The binder covers a surface of a PemK family transcriptional regulator where a leucine-rich loop lies between a short, basic helical segment and a second helical region that mixes charged and hydrophobic side chains. Neighbouring strands complete the site. The binder is a 72-residue helical miniprotein, and its variants are each ranked against the working design, the best one up to that point. All structures and binding effects described here are computed predictions, and none is a measurement.

Target sequence: MIVEGNGFTIERGDIYLIELNGAAGEKIRQPVLVIQNDVGNRFCQSVIVVPLFPNLRLKHLLLGVMIKAGGGNGLATDHIALFTQIRTIDKSFFHRDNYLGQLDRMVMRRVDEAIKLSLGLSTVQRLQTKQQLSKKWRMLTNPEGKSPERRSI

Starting binder sequence: QYDFSDEEIDEMMKKDLEWLLEILEEKGKDGDHKEKSKIIKEAAIESVKTDGEDLKDYLAKEGIDLFEFLSN

The predicted pose of the binder on its target:
Amino acid sequence: MIVEGNGFTIERGDIYLIELNGAAGEKIRQPVLVIQNDVGNRFCQSVIVVPLFPNLRLKHLLLGVMIKAGGGNGLATDHIALFTQIRTIDKSFFHRDNYLGQLDRMVMRRVDEAIKLSLGLSTVQRLQTKQQLSKKWRMLTNPEGKSPERRSI
Amino acid sequence: QYDFSDEEIDEMMKKDLEWLLEILEEKGKDGDHKEKSKIIKEAAIESVKTDGEDLKDYLAKEGIDLFEFLSN
């Protein structure tokens, strides 16, 4: 956590222990990783985060990234960041009192790759989408009667 | 603390493997990627069957950066 101007700054790579309401109204404390850029962290009312889960079986998911406890990240046990669960949280939930720590640069590089894959920013993800659209377009123009009338075949 | 049940995790792992196998089948049509796609496919199936090492870490030890391979 870097202190600027107001004495409190949210940074990309920070881990906070956020208090959420569960489905039955109970209070749940969820560690989250800040993935929003620092311009957004400064000026937006919302913060983009990834939740951290203690069930290490989640490591087997392609979009699950291991966050080992230590290195100043403030976690008591190892967790899995699950990049199918990207969320936004109102900035008012973030306080000095619930700051845990910050991820190191090497772990953030793995995080960055998982974000790209999750949001369809990887080359493979874009190629699959293009191929699906191309197949749909070809089906619509197939002269064997599955397409609208084609005058130029 | 928000937890998934074992049954939820089992279903997530199954769907995740199916998704990865579809990507690898498509990548494997390119001859330049065919052998590496086969290696990754076999490792992914074994990892799920044995609850083994994290696939990403295993492949890194074998000189394969999984995210980079999937990205290119």
């Amino acid at each position: 956590m870097i202190v600027e101007g107001n004495g409190f700054t949210i940074e990309r790579g920070d881990i906070y222990l956020i208090e959420l309401n569960g489905a039955a109204g109970e209070k749940i404390r969820q560690p989250v990783l800040v993935i929003q850029n620092d311009v957004g962290n400064r000026f937006c009312q919302s913060v983009i985060v990834v939740p951290l889960f203690p069930n290490l079986r989640l490591k087997h998911l392609l979009l699950g990234v291991m966050i080992k406890a230590g290195g100043g990240n403030g976690l008591a046990t190892d967790h899995i960041a699950l990049f199918t669960q990207i969320r936004t949280i109102d900035k008012s939930f973030f306080h000095r009192d619930n700051y845990l720590g910050q991820l190191d640069r090497m772990v953030m590089r793995r995080v960055d790759e998982a974000i790209k894959l999750s949001l369809g920013l990887s080359t493979v993800q874009r190629l699959q989408t293009k191929q699906q659209l191309s197949k749909k377009w070809r089906m619509l123009t197939n002269p064997e009667g599955k397409s609208p009338e084609r005058r130029s075949i | 603390q928000y937890d998934f049940s074992d049954e939820e995790i089992d279903e997530m792992m199954k769907k995740d493997l199916e998704w990865l196998l579809e990507i690898l089948e498509e990548k494997g049509k390119d001859g330049d990627h065919k052998e590496k796609s086969k290696i990754i496919k076999e490792a992914a199936i074994e990892s799920v069957k044995t609850d083994g090492e994290d696939l990403k870490d295993y492949l890194a030890k074998e000189g394969i950066d999984l995210f980079e391979f999937l990205s290119n």

In the starting model, binder F4 rests against target F53, L58 and L82. Along the binder's first helix, D6 and D10 form salt bridges with target R57, while D16 and W19 meet target L62. Binder K56 hydrogen-bonds to the target backbone at K59, L61 and G64, and the binder's fourth helix lies against target L62, E113 and L117.

As I read the prediction, the swap S71N is a gain for binding. At this position in the fourth helix, serine bonds to target T123 through its backbone. Asparagine keeps a backbone bond to T123, contacts target S122, and hydrogen-bonds to both the backbone and the side chain of target E113. Its longer reach and the two hydrogens of its amide probably suit these acceptors. Elsewhere, binder L70 gains contact with target L117 but loses a backbone bond to V124, and binder E26 trades a bond with target Q131 for contact with Q128. S71N enters the working design.

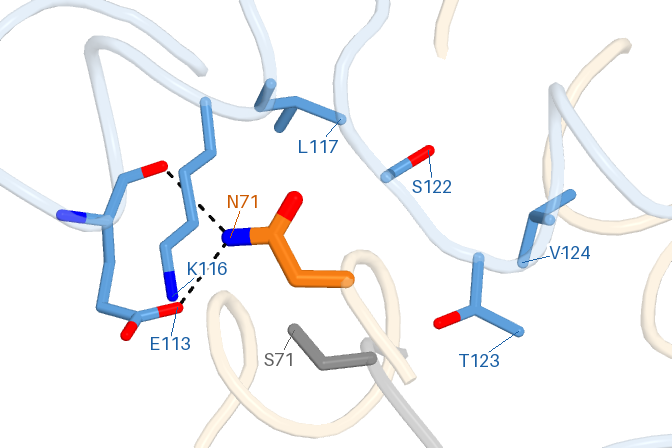
The S71N swap, with the old side chain in gray, the new one in orange, and target residues including E113, S122 and T123 in blue. In every panel, a dashed line is a polar contact in that particular model; the text goes by what most predictions agree on, which may be fewer bonds.

When Y2L is introduced into the working design, predicted binding holds steady. The tyrosine, in the binder's N-terminal loop, lies against target I28, Q30 and F53, whereas the smaller leucine reaches only I28. The ring's extra contacts therefore seem to add little, and the swap is not carried forward.

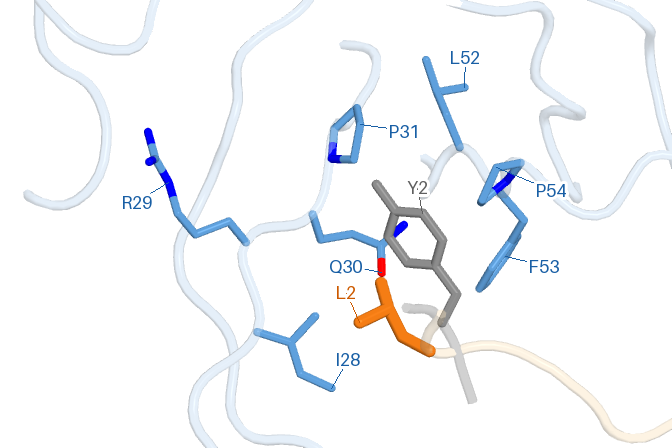
Y2L beside target I28, Q30 and F53.

For E26D, the model reports essentially unaltered binding. The glutamate in the binder's first helix contacts target V124 and Q128, while aspartate, one methylene shorter, only grazes Q128. This suggests that the contact is peripheral. The working design keeps E26.

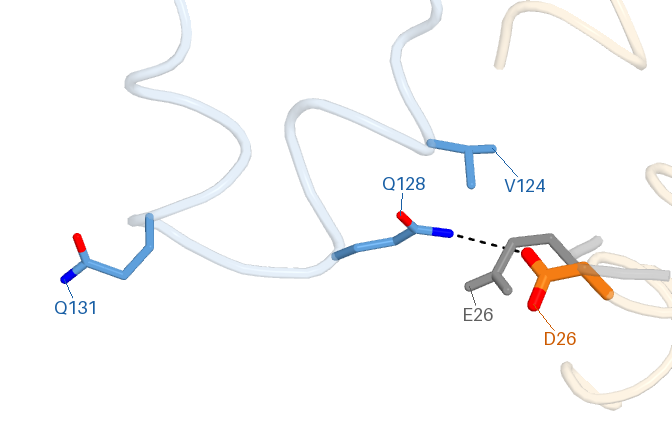
E26D with target V124, Q128 and Q131.

What D32E produces is much the same predicted binding. Neither acid makes a lasting contact with the target from this binder loop, so the added length has no obvious use. Binder N71 picks up a bond to the backbone of target L117 without shifting the ranking, and D32 stays.

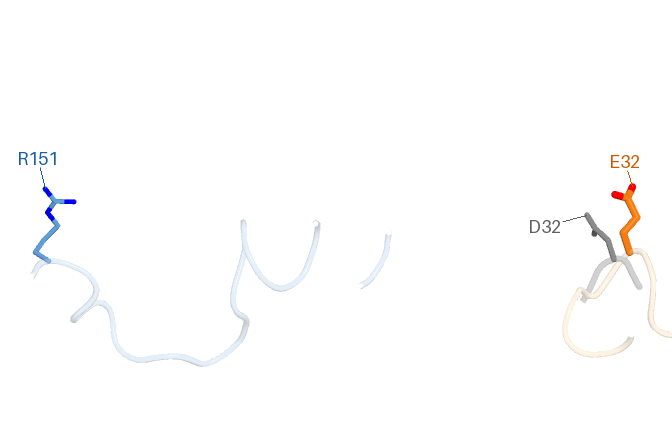
D32E with target R151.

The variant carrying D3I matches the working design in modelled binding. Although a charged loop residue becomes hydrophobic, neither side chain settles against the target. Binder N71 again gains the bond to target L117, while binder Y2, M13 and E26 lose contact with target Q30, L61 and Q128, respectively. These shifts have no evident net effect, and the swap is set aside.

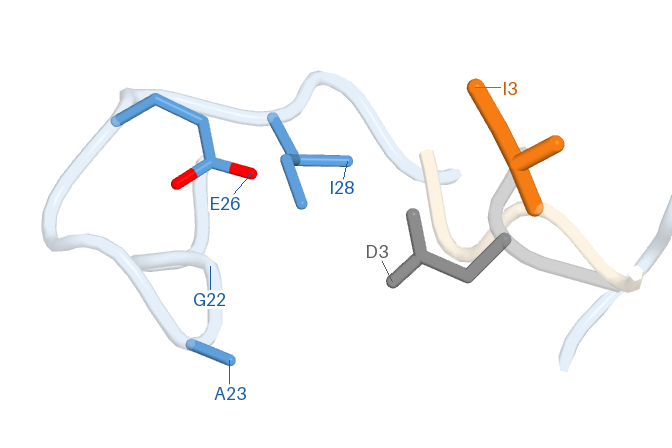
D3I with the target's G22, A23, E26 and I28.

I take F67Y to be a predicted gain for binding. Phenylalanine in the fourth helix already sits among target L62, V65, R110, E113, A114 and L117. Tyrosine preserves this packing and adds a hydrogen bond to the backbone of L62. The likely advantage is that its hydroxyl finds a polar partner while the ring continues to fill a largely hydrophobic site. The bond from binder N71 to target L117 also appears, but it has accompanied neutral swaps and is a less convincing explanation. F67Y joins S71N in the working design.

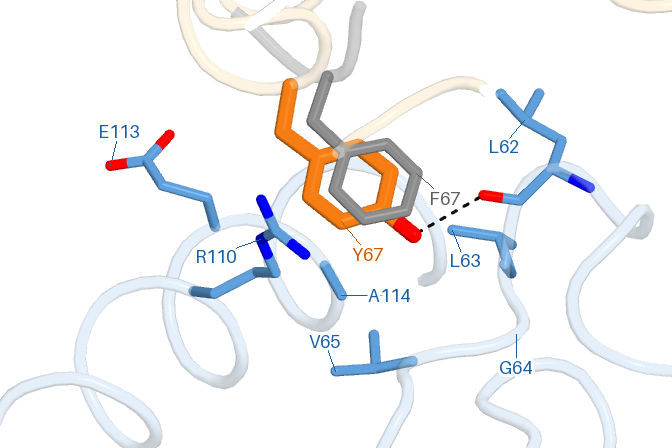
F67Y among target L62, V65, R110, E113 and A114.

When G52D and D54S are introduced together, computed binding improves. Both lie in the loop before the binder's third helix. G52 only brushes target K59 and H60, whereas D52 makes a backbone hydrogen bond to K59. Serine at position 54 rests against target K59 as the aspartate did, and binder D51 loses a hydrogen bond to target H60. Replacing a flexible glycine and moving the negative charge may fit the loop better to this basic patch, but neither swap can be credited alone. Both are carried forward.

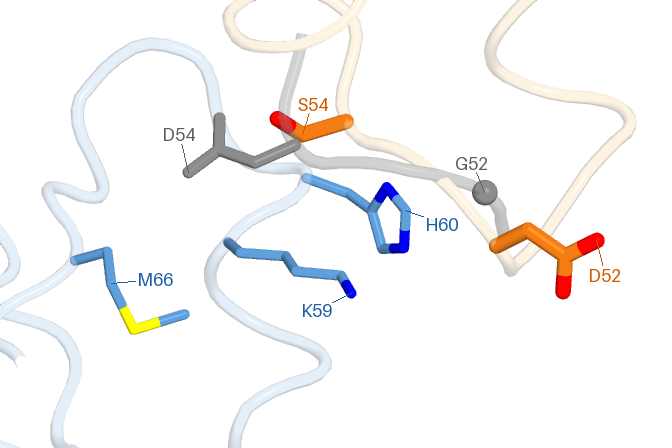
G52D and D54S near target K59, H60 and M66.

The calculation for E68T gives about the same binding. Glutamate and threonine at this fourth-helix position each make only glancing contact with target E113. Removing a negative charge near another acid might seem helpful, but the two apparently interact too little for it to matter. E68 is retained.

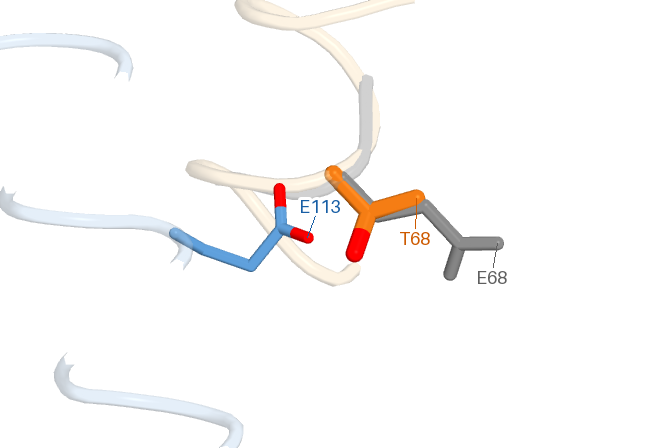
E68T beside target E113.

What the pair Q1T and S54K produces is far weaker predicted binding. At the binder's N-terminus, a marginal contact with target F53 gives way to an equally marginal one with I28. In the loop, S54 lies against target K59, but K54 finds no stable partner. Repulsion between the new lysine and the basic patch is plausible, although the swaps are not separated and the contacts alone do not explain so large a loss. Neither is kept.

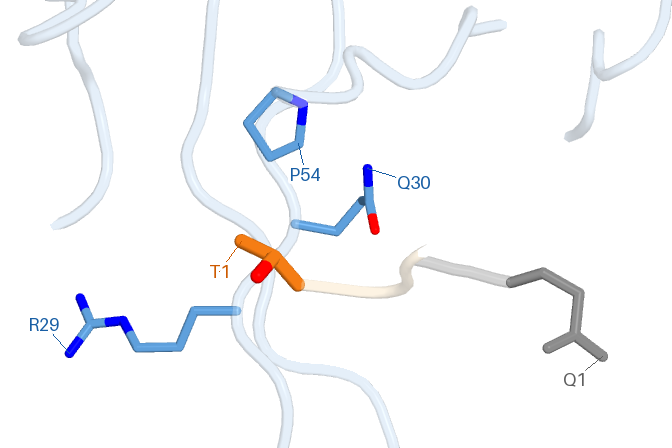
Q1T near target R29, Q30 and P54, with the old binder laid onto the new pose.

The variant carrying N71S, a return to the starting residue, falls short of the working design in predicted binding. Serine now makes a hydrogen bond to target E113, but the position loses its bond to the E113 backbone, its packing against target L117 and its backbone pairing with target T123. This agrees with the earlier comparison and suggests that serine is too small to engage the site as fully. N71 stays.

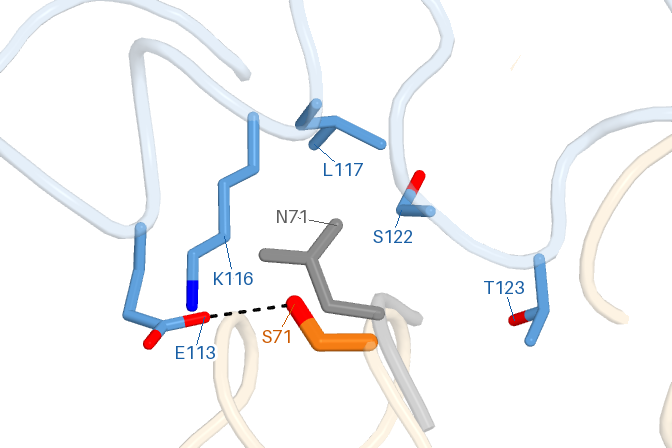
N71S with target E113, L117, S122 and T123.

By my reading, K56L combined with L70D is a large predicted loss for binding. In the working design, K56 in the third helix bonds to the target backbone at K59, L61 and G64, and L70 in the fourth helix contacts target L117. The variant cannot be placed reliably on the target, so its contacts are unknown. A leucine side chain cannot donate the lysine's hydrogen bonds, and aspartate is a poor partner for a hydrophobic surface, so either swap or both could be responsible. The pair is discarded.

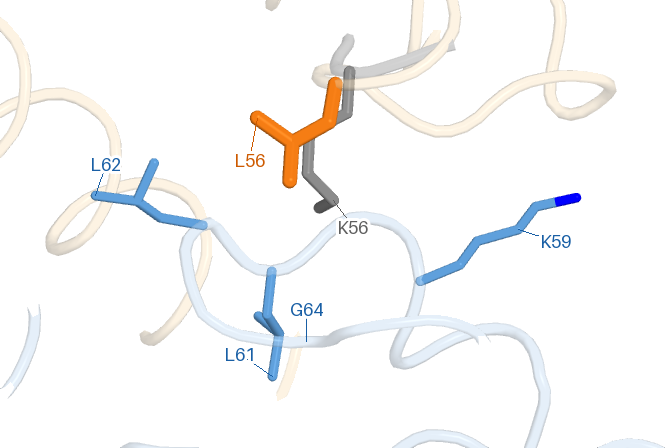
K56L near target K59, L61, L62 and G64, with the variant laid onto the earlier design's pose.

When M12R is placed in the working design, expected binding stays level. Both methionine and arginine reach from the first helix to target L61. The aliphatic part of arginine can presumably stand in for methionine, with no apparent benefit from its charge. M12 remains.

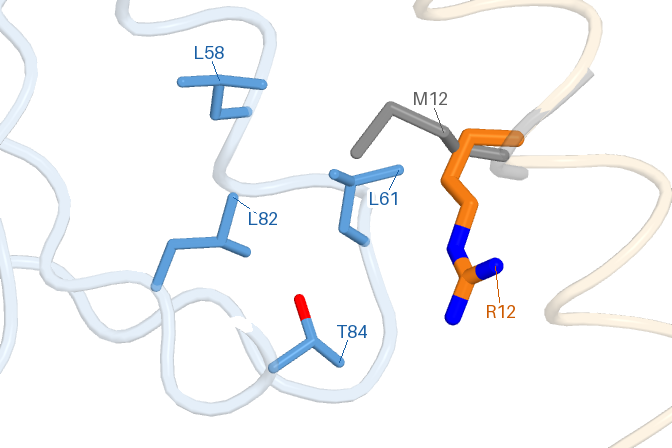
M12R with target L58, L61 and L82.

The model's result for N72D is no appreciable change in binding. The binder's C-terminal asparagine skims target T123, and aspartate has no persistent contact. There seems to be little here to lose, and the swap is not adopted.

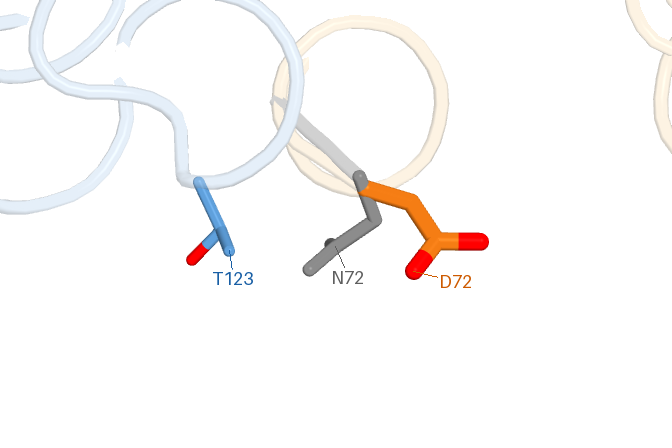
N72D beside target T123.

What N71Y yields is weaker modelled binding. Tyrosine lies against target K116, L117 and S122, but gives up the asparagine's hydrogen bonds to target E113 and its backbone bond to T123. Binder L66 and L70 also gain contact with target L62. The added packing apparently fails to repay the lost polar interactions, so the working design keeps asparagine.

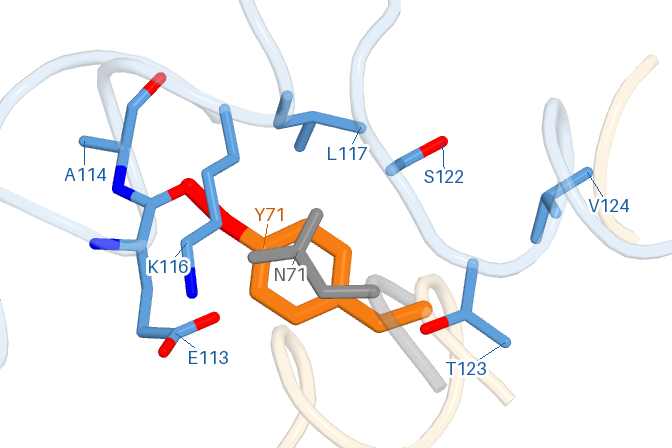
N71Y among target E113, K116, L117, S122 and T123.

A variant carrying E26D, now made in the updated working design, equals it in predicted binding. Here the binder's glutamate only just reaches target Q128, and aspartate holds no contact. As before, the position appears to contribute little, and E26 stays.

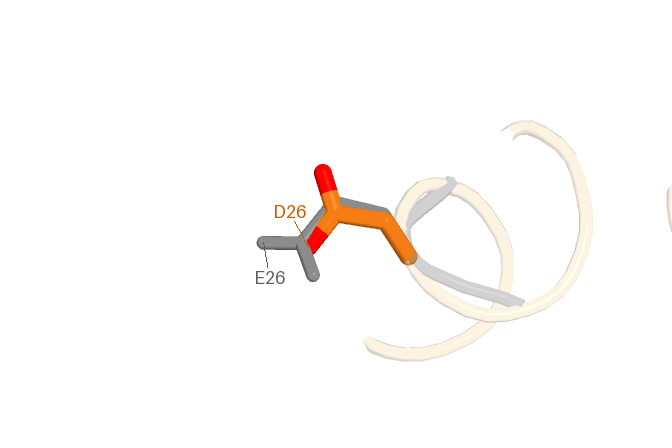
E26D with the old binder laid onto the new pose and no target residue near enough to be drawn.

I read N72H as making no real difference to computed binding. A faint contact with target T123 is exchanged for faint contacts with target E113 and V124. Like the aspartate variant, this suggests that the binder's terminal side chain sits at the margin of the interface. The working design is unchanged.

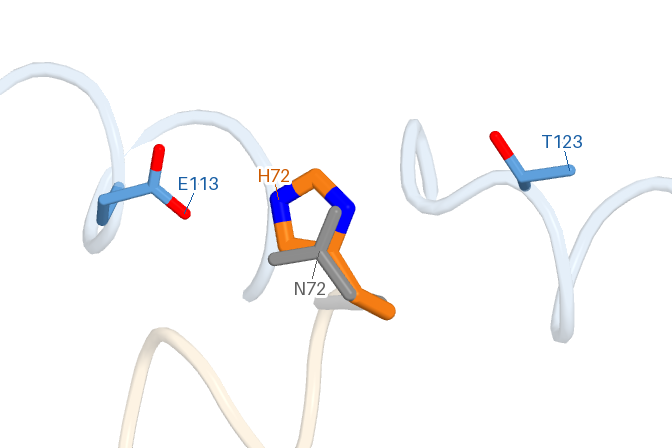
N72H near target E113 and T123.

The best design overall carries G52D, D54S, F67Y and S71N. It is predicted to bind far better than the starting design, and its interface is modelled with confidence.

Final binder sequence: QYDFSDEEIDEMMKKDLEWLLEILEEKGKDGDHKEKSKIIKEAAIESVKTDDESLKDYLAKEGIDLYEFLNN

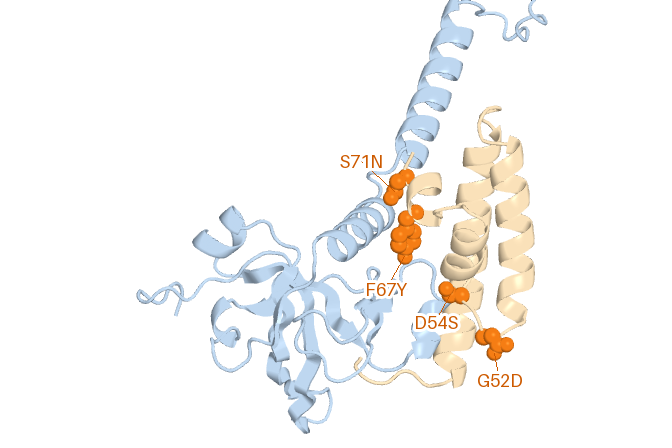
The whole final complex, with the target in pale blue, the binder in pale orange, and side chains that differ from the start as orange spheres.

The predictions favor a binder that covers this target's leucines while hydrogen-bonding to the nearby backbone. In the fourth helix, they favor tyrosine at position 67, whose ring packs between target L62 and L117 and whose hydroxyl can reach the L62 backbone. At position 71 they favor asparagine, which engages both backbone and side chain of target E113, over the smaller serine or the bulkier tyrosine. Facing target K59, they favor the binder pair D52 and S54.

The rest of the modelled interface uses an aromatic residue at binder position 4 against target F53, L58 and L82, acids at positions 6 and 10 against target R57, and an acid at position 65 against target R110. Binder D16 and W19 cover target L62. No variant tests these positions. The largest predicted losses come from paired swaps, so the cautious course is to keep a lysine donor at binder position 56 and a hydrophobic residue at 70, and to avoid lysine at 54, at least alongside Q1T. Binder positions 2, 3, 12, 26, 32, 68 and 72 tolerate the swaps examined but show no predicted gain from them.